Student: The target is the Mu transposase C-terminal domain-containing protein from Serratia: MKANEILMRKVMKGKLHVYGSVYFSKELENVSGKVVLVSFDTSAPDNLTVQLTDGSYVCTANRVEMINRSPYRPSKGSALNR

The starting antibody Fv, numbered sequentially along each chain: VH: QVQLLESGAVLARPGTSVKISCKASGFTLASSAIHWVKQRPGQGLEWIGGNTISSGLKMYDPKFQGRVTITADTSTSTVFMELSSLRSEDTAVYYCARLDETGFGYWGQGTLVTVSS VL: DIQMTQSPSSLSASVGDRVTITCKASQDILNLLSWYQQKPEKAPKSLIYYADRLVDGVPSRFSGSGSGTDYTLTISSLQPEDFATYYCLQMSNRHWTFGGGTKVEIK

Co-folded model of the target and the binder:
Amino acid sequence: MKANEILMRKVMKGKLHVYGSVYFSKELENVSGKVVLVSFDTSAPDNLTVQLTDGSYVCTANRVEMINRSPYRPSKGSALNR
Amino acid sequence: QVQLLESGAVLARPGTSVKISCKASGFTLASSAIHWVKQRPGQGLEWIGGNTISSGLKMYDPKFQGRVTITADTSTSTVFMELSSLRSEDTAVYYCARLDETGFGYWGQGTLVTVSS
Amino acid sequence: DIQMTQSPSSLSASVGDRVTITCKASQDILNLLSWYQQKPEKAPKSLIYYADRLVDGVPSRFSGSGSGTDYTLTISSLQPEDFATYYCLQMSNRHWTFGGGTKVEIK
Repeated sequence: MKANEILMRKVMKGKLHVYGSVYFSKELENVSGKVVLVSFDTSAPDNLTVQLTDGSYVCTANRVEMINRSPYRPSKGSALNR
Repeated sequence: QVQLLESGAVLARPGTSVKISCKASGFTLASSAIHWVKQRPGQGLEWIGGNTISSGLKMYDPKFQGRVTITADTSTSTVFMELSSLRSEDTAVYYCARLDETGFGYWGQGTLVTVSS
Repeated sequence: DIQMTQSPSSLSASVGDRVTITCKASQDILNLLSWYQQKPEKAPKSLIYYADRLVDGVPSRFSGSGSGTDYTLTISSLQPEDFATYYCLQMSNRHWTFGGGTKVEIK
């Protein structure tokens, strides 16, 4: 397992918003409105692994937009998770 | 119907280990996520960690500092939590719970662990 | 880690009272907050998820509200079976955190 971060997020209009970036895959449209588990490698955050809360795989979502262009970093204790 | 049945109460000495089981029925454990929650006598709920069994992804609260290990045996539909280097503050009820879209939608009955000095 | 401050820690109320319980998060948790009820010697029971969604089978006198960092559980007309301890849980980021709990007692 290469993932070192896991989050929960609601799929909003077929997209995921994580730390000021927008992620997409066609399969997300089928689970829009659901809360999903999102896992990724913080050193390579261009892709997310998306699972339902029961652990079933949904997709790998790709970064398609970077909304926050400021180099904001998470506070201490949330290191690379953010 | 979903059920989680935990193993019986344990009396343990400080410095030893305990391994608690949580047997699942009414759902497929291999496609599930099972978490553990601690409650000291008269105190609140505290999240320990969990296992998303299909992916092997595990999460632990750092307060347990590598003393906790959560494992699963899908052939017996059982999840285990092992807590080592026991101390008096580990005296608590330990719940297993299944994660679903409502959060922790199903809970075991709790296992009392007593660590006597 | 995200800290959850739940208040009050206890309250006394009569049957029929409106009860409100609050949870404040140290950062935005994106409505990824659930509420649980626990009676003595029993496992917790799920009430509300995603801040305001009622779990099936939970009476409609229970409701949740809030967004961002501030969340509220409301019991519109307290019933005898509602005397219990209530907890919030944030599930936005790992190292999930419960609030400290609110004990609702008979006045």

Tutor: Every structure and effect on binding here comes from computer prediction, not laboratory measurement.

Student: What happens with light serine 92 and light arginine 94 both swapped to threonine?

Tutor: Light Ser92 hydrogen-bonds to target Met8 and Arg9; light Arg94 touches Asn4 and Ile6 and forms a salt bridge with Glu5. Predicted binding is essentially unchanged, so the starting design stays. The threonines make backbone hydrogen bonds with target Arg9 and Ile6, and the salt bridge appears dispensable.

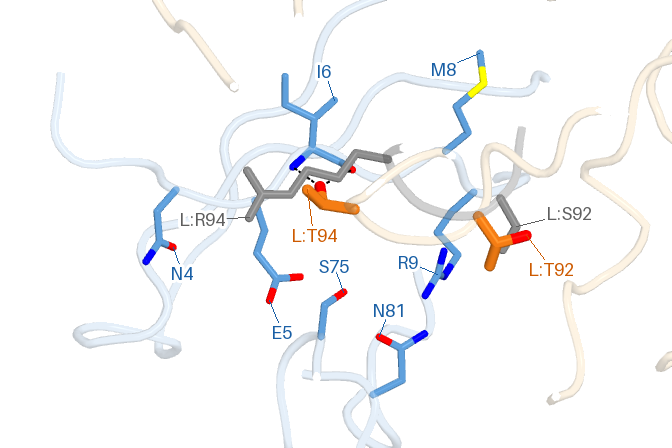
Light serine 92 and arginine 94 to threonine near target Glu5 and Arg9, with old side chains gray, new ones orange and target residues blue. The close-ups each come from a single predicted structure, whose polar contacts are dashed; the text follows the consensus of the predictions, so the two can differ.

Student: And heavy methionine 59 to arginine, with light arginine 94 to threonine?

Tutor: Both old residues rest on target Ile6. Again the prediction holds level, and neither swap is kept. Heavy Arg59 still covers Ile6, probably with its long carbon stem, while light Thr94 hydrogen-bonds to target Glu5.

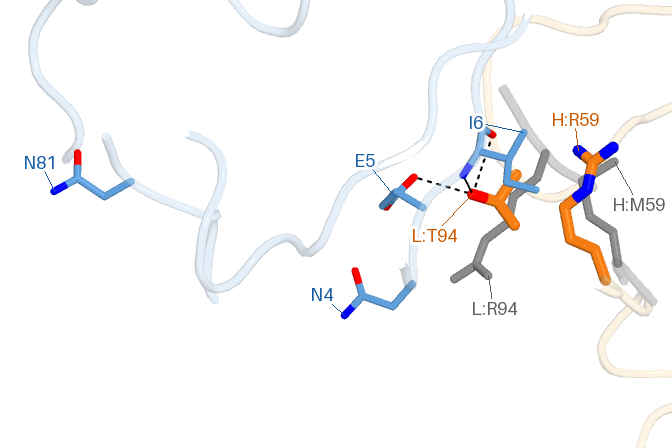
Heavy methionine 59 to arginine and light arginine 94 to threonine, beside target Glu5 and Ile6.

Student: What about light leucine 32 to methionine and light methionine 91 to asparagine?

Tutor: Both touch target Met8, and the leucine also meets Arg9 and Val35. This is a predicted gain, and becomes the best design so far. Light Met32 retains Met8 and Arg9, while light Asn91 adds a backbone hydrogen bond to Met8. Heavy Ser31 and Thr52 also pick up contacts, suggesting the whole antibody seats better.

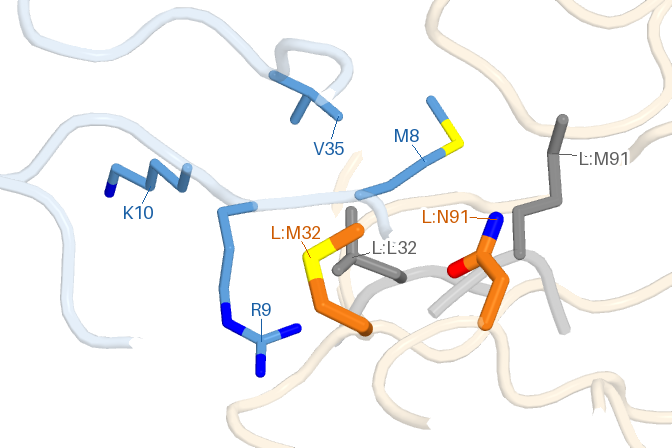
Light leucine 32 to methionine and methionine 91 to asparagine, around target Met8 and Arg9.

Student: From there, heavy glycine 105 to alanine and light serine 92 to phenylalanine?

Tutor: The glycine has no lasting target contact; the serine hydrogen-bonds to target Arg9. A large predicted loss follows, with no reliable placement of the antibody. Alanine might restrict the heavy CDR3 loop, but the contacts cannot tell us which swap is responsible.

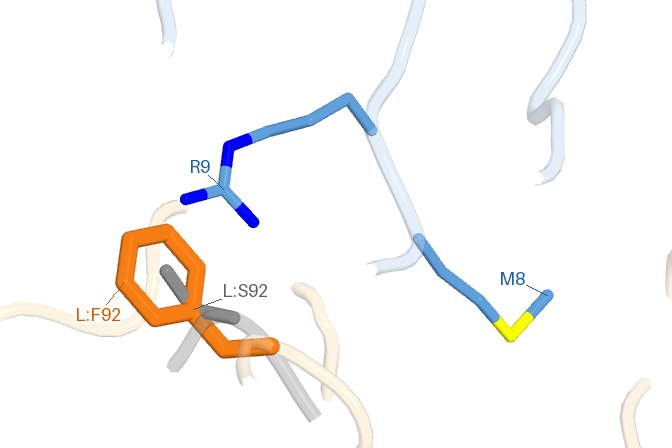
Light serine 92 to phenylalanine, near target Met8 and Arg9.

Student: How do heavy threonine 52 to valine and light methionine 32 to alanine fare?

Tutor: The threonine lies against target Ile6, the methionine against Met8 and Arg9. The candidate suffers a large predicted loss, and its binding position is uncertain. Alanine is probably too short to cover Met8, though removing threonine's hydroxyl could also matter.

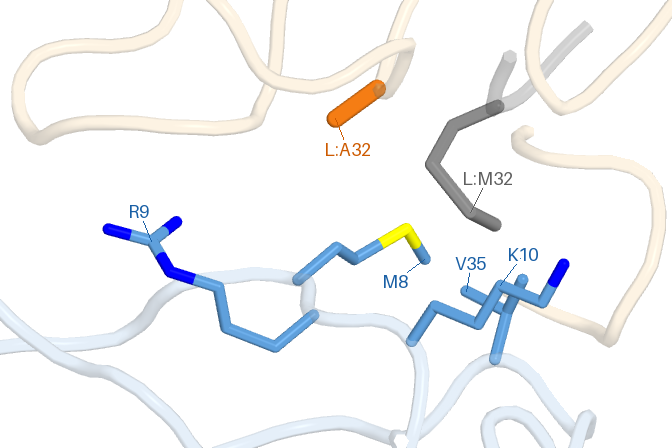
Light methionine 32 to alanine, beside target Met8, Arg9 and Val35.

Student: Suppose we take light methionine 32 to phenylalanine and light arginine 94 to asparagine.

Tutor: The methionine covers target Met8 and Arg9; the arginine now engages Glu5 and Tyr19. The predicted loss is large. Light Phe32 additionally reaches target Val35, and light Asn94 touches Glu5 and Ile6, but the antibody shifts and sheds heavy-chain contacts. The rigid ring may be displacing it.

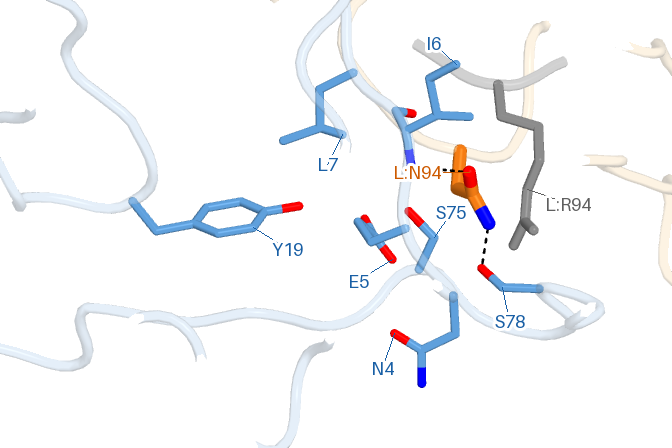
Light arginine 94 to asparagine, near target Glu5, Ile6 and Tyr19.

Student: What of heavy serine 54 to asparagine, heavy leucine 57 to valine, light leucine 30 to glutamine and light tryptophan 96 to methionine?

Tutor: In order, the old residues contact target Gln51, Ala3 with Ile6, Arg9, and Met8. Together the swaps bring a large predicted loss and no dependable arrangement. Three make hydrophobic contacts smaller or more polar, which plausibly weakens the fit.

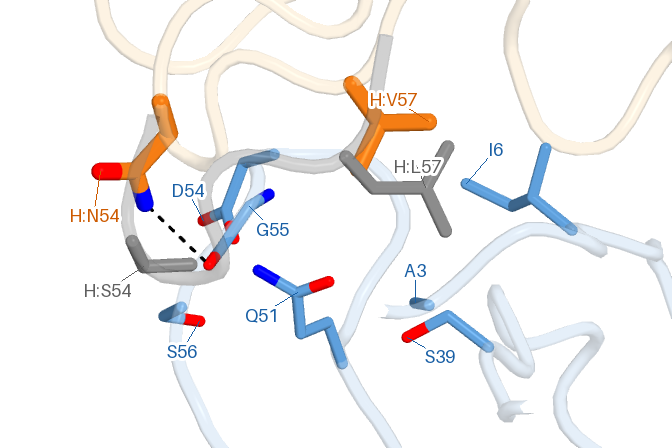
Heavy serine 54 to asparagine and leucine 57 to valine, near target Ile6 and Gln51.

Student: And heavy threonine 52 to tyrosine with heavy serine 54 to arginine?

Tutor: The threonine touches target Ile6, and the serine hydrogen-bonds to Gln51. We get a predicted gain, so both swaps carry forward. Heavy Tyr52 spans target Ile6 and Leu37, and heavy Arg54 hydrogen-bonds to the Gly55 backbone. A broad ring likely suits those neighboring hydrophobic side chains, though either swap could contribute.

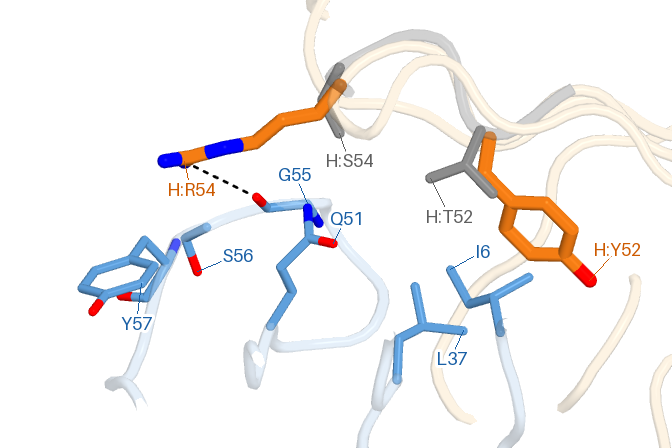
Heavy threonine 52 to tyrosine and serine 54 to arginine, with target Ile6, Leu37 and Gly55.

Student: Then heavy tyrosine 52 to serine and heavy arginine 54 to methionine?

Tutor: These replace the residues on target Ile6, Leu37 and Gly55, and the result is a large predicted loss. Heavy Ser52 only grazes Ile6. Heavy Met54 reaches target Leu37, Gln51 and Gly55, but apparently cannot compensate for the missing ring and hydrogen bond.

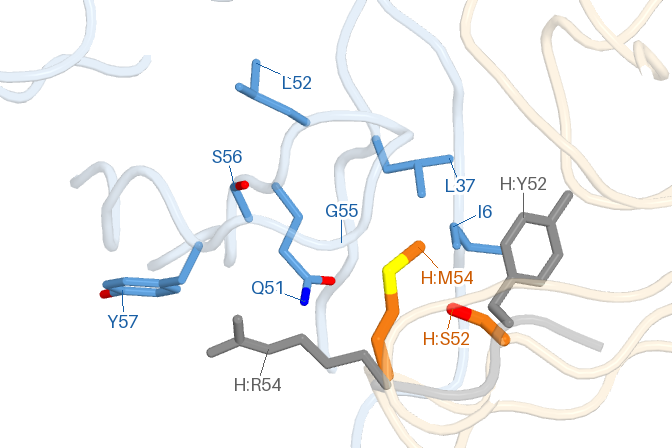
Heavy tyrosine 52 to serine and arginine 54 to methionine, with target Ile6, Leu37 and Gly55.

Student: What about heavy leucine 99 to isoleucine and heavy aspartate 100 to tyrosine?

Tutor: The leucine sits on target Met8 and Leu37; the aspartate brushes Thr53. This pair gives a large predicted loss. The antibody moves, heavy Ile99 meets target Thr53 instead, and heavy Tyr100 finds no stable partner. New contacts elsewhere seemingly fail to replace the leucine's hydrophobic fit.

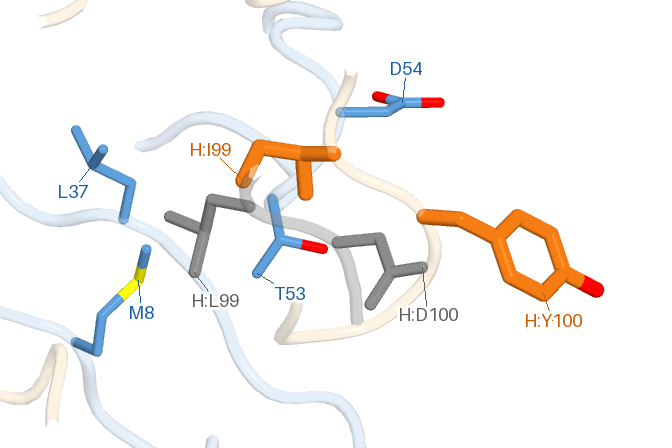
Heavy leucine 99 to isoleucine and aspartate 100 to tyrosine, near target Met8, Leu37 and Thr53.

Student: How about heavy serine 31 to methionine, light serine 92 to phenylalanine, light asparagine 93 to glycine and light arginine 94 to lysine?

Tutor: Heavy Ser31 hydrogen-bonds to target Asp54 and Gly55. The light residues respectively bond to Arg9, skim Leu7 and pair with Glu5. A predicted gain makes this the best design so far. Heavy Met31 rests on target Gly55, light Gly93 still skims Leu7, and light Lys94 touches Glu5 without a salt bridge. Light Phe92 keeps the backbone bond and lies against Arg9, a surface that suits aromatic rings. So phenylalanine can fit here, despite the earlier loss alongside heavy Ala105.

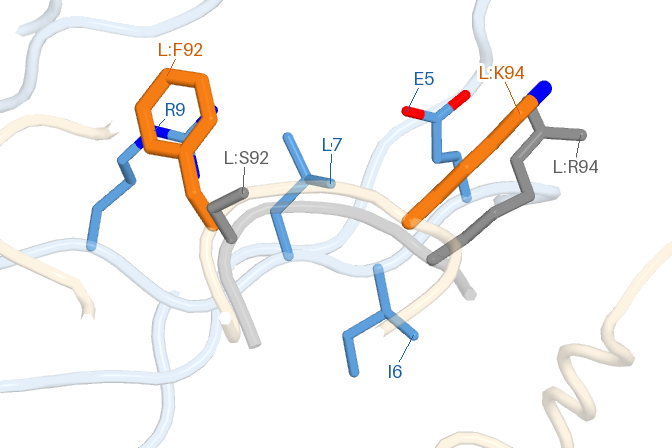
Light serine 92 to phenylalanine and arginine 94 to lysine, beside target Arg9 and Glu5.

Student: And heavy serine 55 to alanine with light lysine 94 to arginine?

Tutor: The serine hardly reaches target Ile6 and Gln51; the lysine touches Glu5. No real change is predicted, so neither is adopted. Heavy Ala55 remains peripheral, and light Arg94 restores the salt bridge, which again seems to matter little.

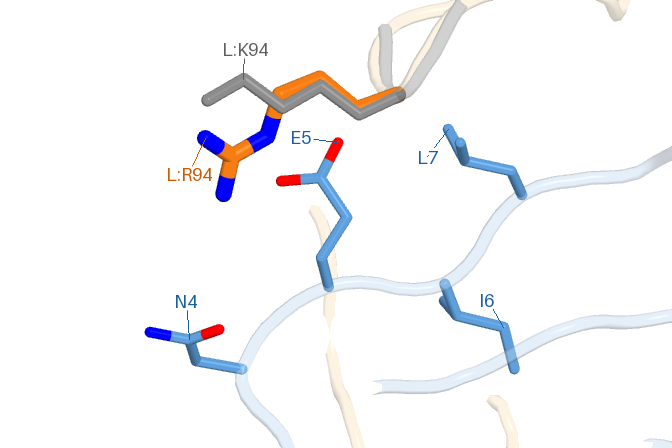
Light lysine 94 to arginine, near target Glu5.

Student: What comes of heavy tyrosine 52 to arginine and heavy leucine 57 to threonine?

Tutor: The tyrosine covers target Ile6 and Leu37, the leucine Ala3, Asn4 and Ile6. There is a large predicted loss, without a trustworthy complex. Charged and polar replacements probably suit this hydrophobic patch poorly.

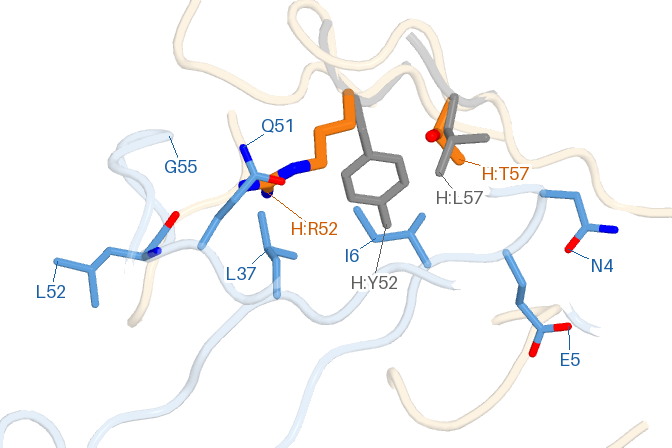
Heavy tyrosine 52 to arginine and leucine 57 to threonine, overlaid on the earlier complex near target Ile6 and Leu37.

Student: Consider heavy arginine 54 to isoleucine, heavy leucine 57 to arginine, heavy aspartate 100 to histidine and light phenylalanine 92 to histidine.

Tutor: In order, the old residues bond to target Gly55, cover Ala3, Asn4 and Ile6, graze Met8 and Thr53, and lie against Arg9. The combination is a large predicted loss. Both histidines preserve their predecessors' contacts. Heavy Ile54 touches target Gln51 and Gly55 without the hydrogen bond, and heavy Arg57 bonds to Ala3 but brings charge beside Ile6. Either might be costly.

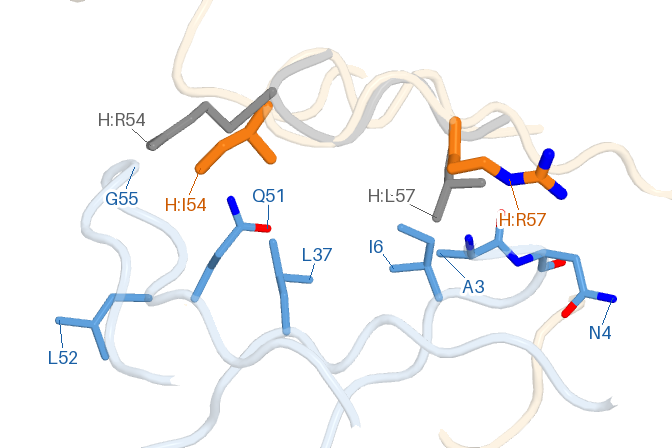
Heavy arginine 54 to isoleucine and leucine 57 to arginine, near target Ala3, Ile6 and Gly55.

Student: And light asparagine 91 to phenylalanine with light lysine 94 to tyrosine?

Tutor: The asparagine now only brushes target Met8, while the lysine touches Glu5. This time the predicted loss is plain, though not large. Light Phe91 presses on Met8, and light Tyr94 meets target Glu5 and Arg82. These added contacts do not explain the decline.

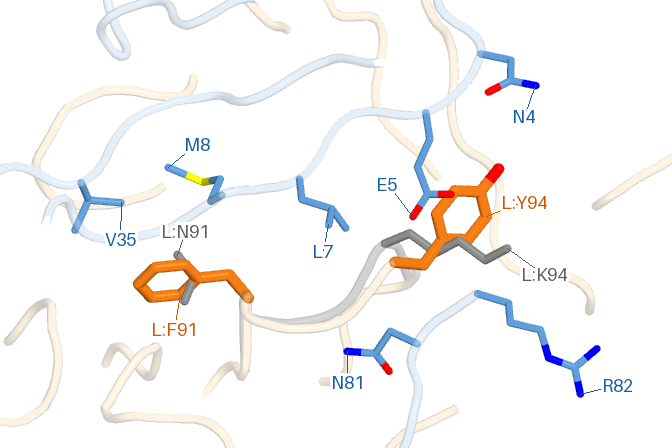
Light asparagine 91 to phenylalanine and lysine 94 to tyrosine, old binder overlaid on the new complex, near target Glu5, Met8 and Arg82.

Student: What about heavy leucine 57 to histidine, heavy leucine 99 to serine, light phenylalanine 92 to glutamate and light glycine 93 to valine?

Tutor: The leucines cover the target's Ala3, Asn4, Ile6 and Met8; the phenylalanine meets Arg9, and the glycine skims Leu7. A large predicted loss leaves no convincing placement. Turning three hydrophobic contacts polar at once is a plausible cause.

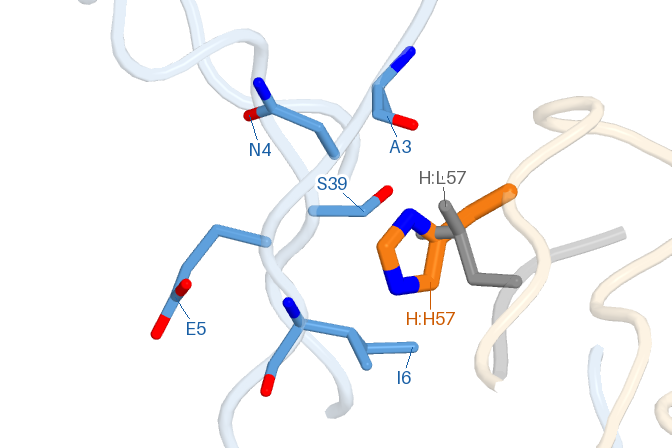
Heavy leucine 57 to histidine, near target Ala3, Asn4 and Ile6.

Student: Which design comes out best overall?

Tutor: The one carrying heavy Met31, Tyr52 and Arg54 with light Met32, Asn91, Phe92, Gly93 and Lys94. It shows a large predicted gain over the start, with a confidently modelled interface.

Its sequence: VH: QVQLLESGAVLARPGTSVKISCKASGFTLAMSAIHWVKQRPGQGLEWIGGNYIRSGLKMYDPKFQGRVTITADTSTSTVFMELSSLRSEDTAVYYCARLDETGFGYWGQGTLVTVSS VL: DIQMTQSPSSLSASVGDRVTITCKASQDILNMLSWYQQKPEKAPKSLIYYADRLVDGVPSRFSGSGSGTDYTLTISSLQPEDFATYYCLQNFGKHWTFGGGTKVEIK

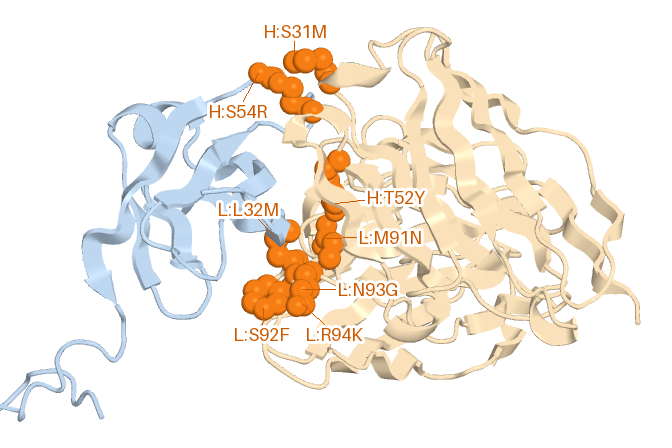
The whole final complex, target pale blue and binder pale orange, with side chains that differ from the start as orange spheres.

Student: What does this target want from a binder?

Tutor: The predictions favor hydrophobic cover over target Ile6, Met8 and Leu37: tyrosine at heavy 52, leucines at heavy 57 and 99, flexible methionine at light 32 and tryptophan at light 96. Around that core, they favor an aromatic ring at light 92 against target Arg9 and a hydrogen bond from heavy Arg54 to the target's Gly55 backbone. Light Tyr50 on target Lys10 and Val35, and heavy Glu101 at Thr53, persist from the start but were never varied. A salt bridge to target Glu5 looks optional.

The predictions disfavor shrinking the core side chains, making them more polar, or adding rings at light 32 and 91. Since every candidate combines swaps, these preferences for individual positions remain inferences.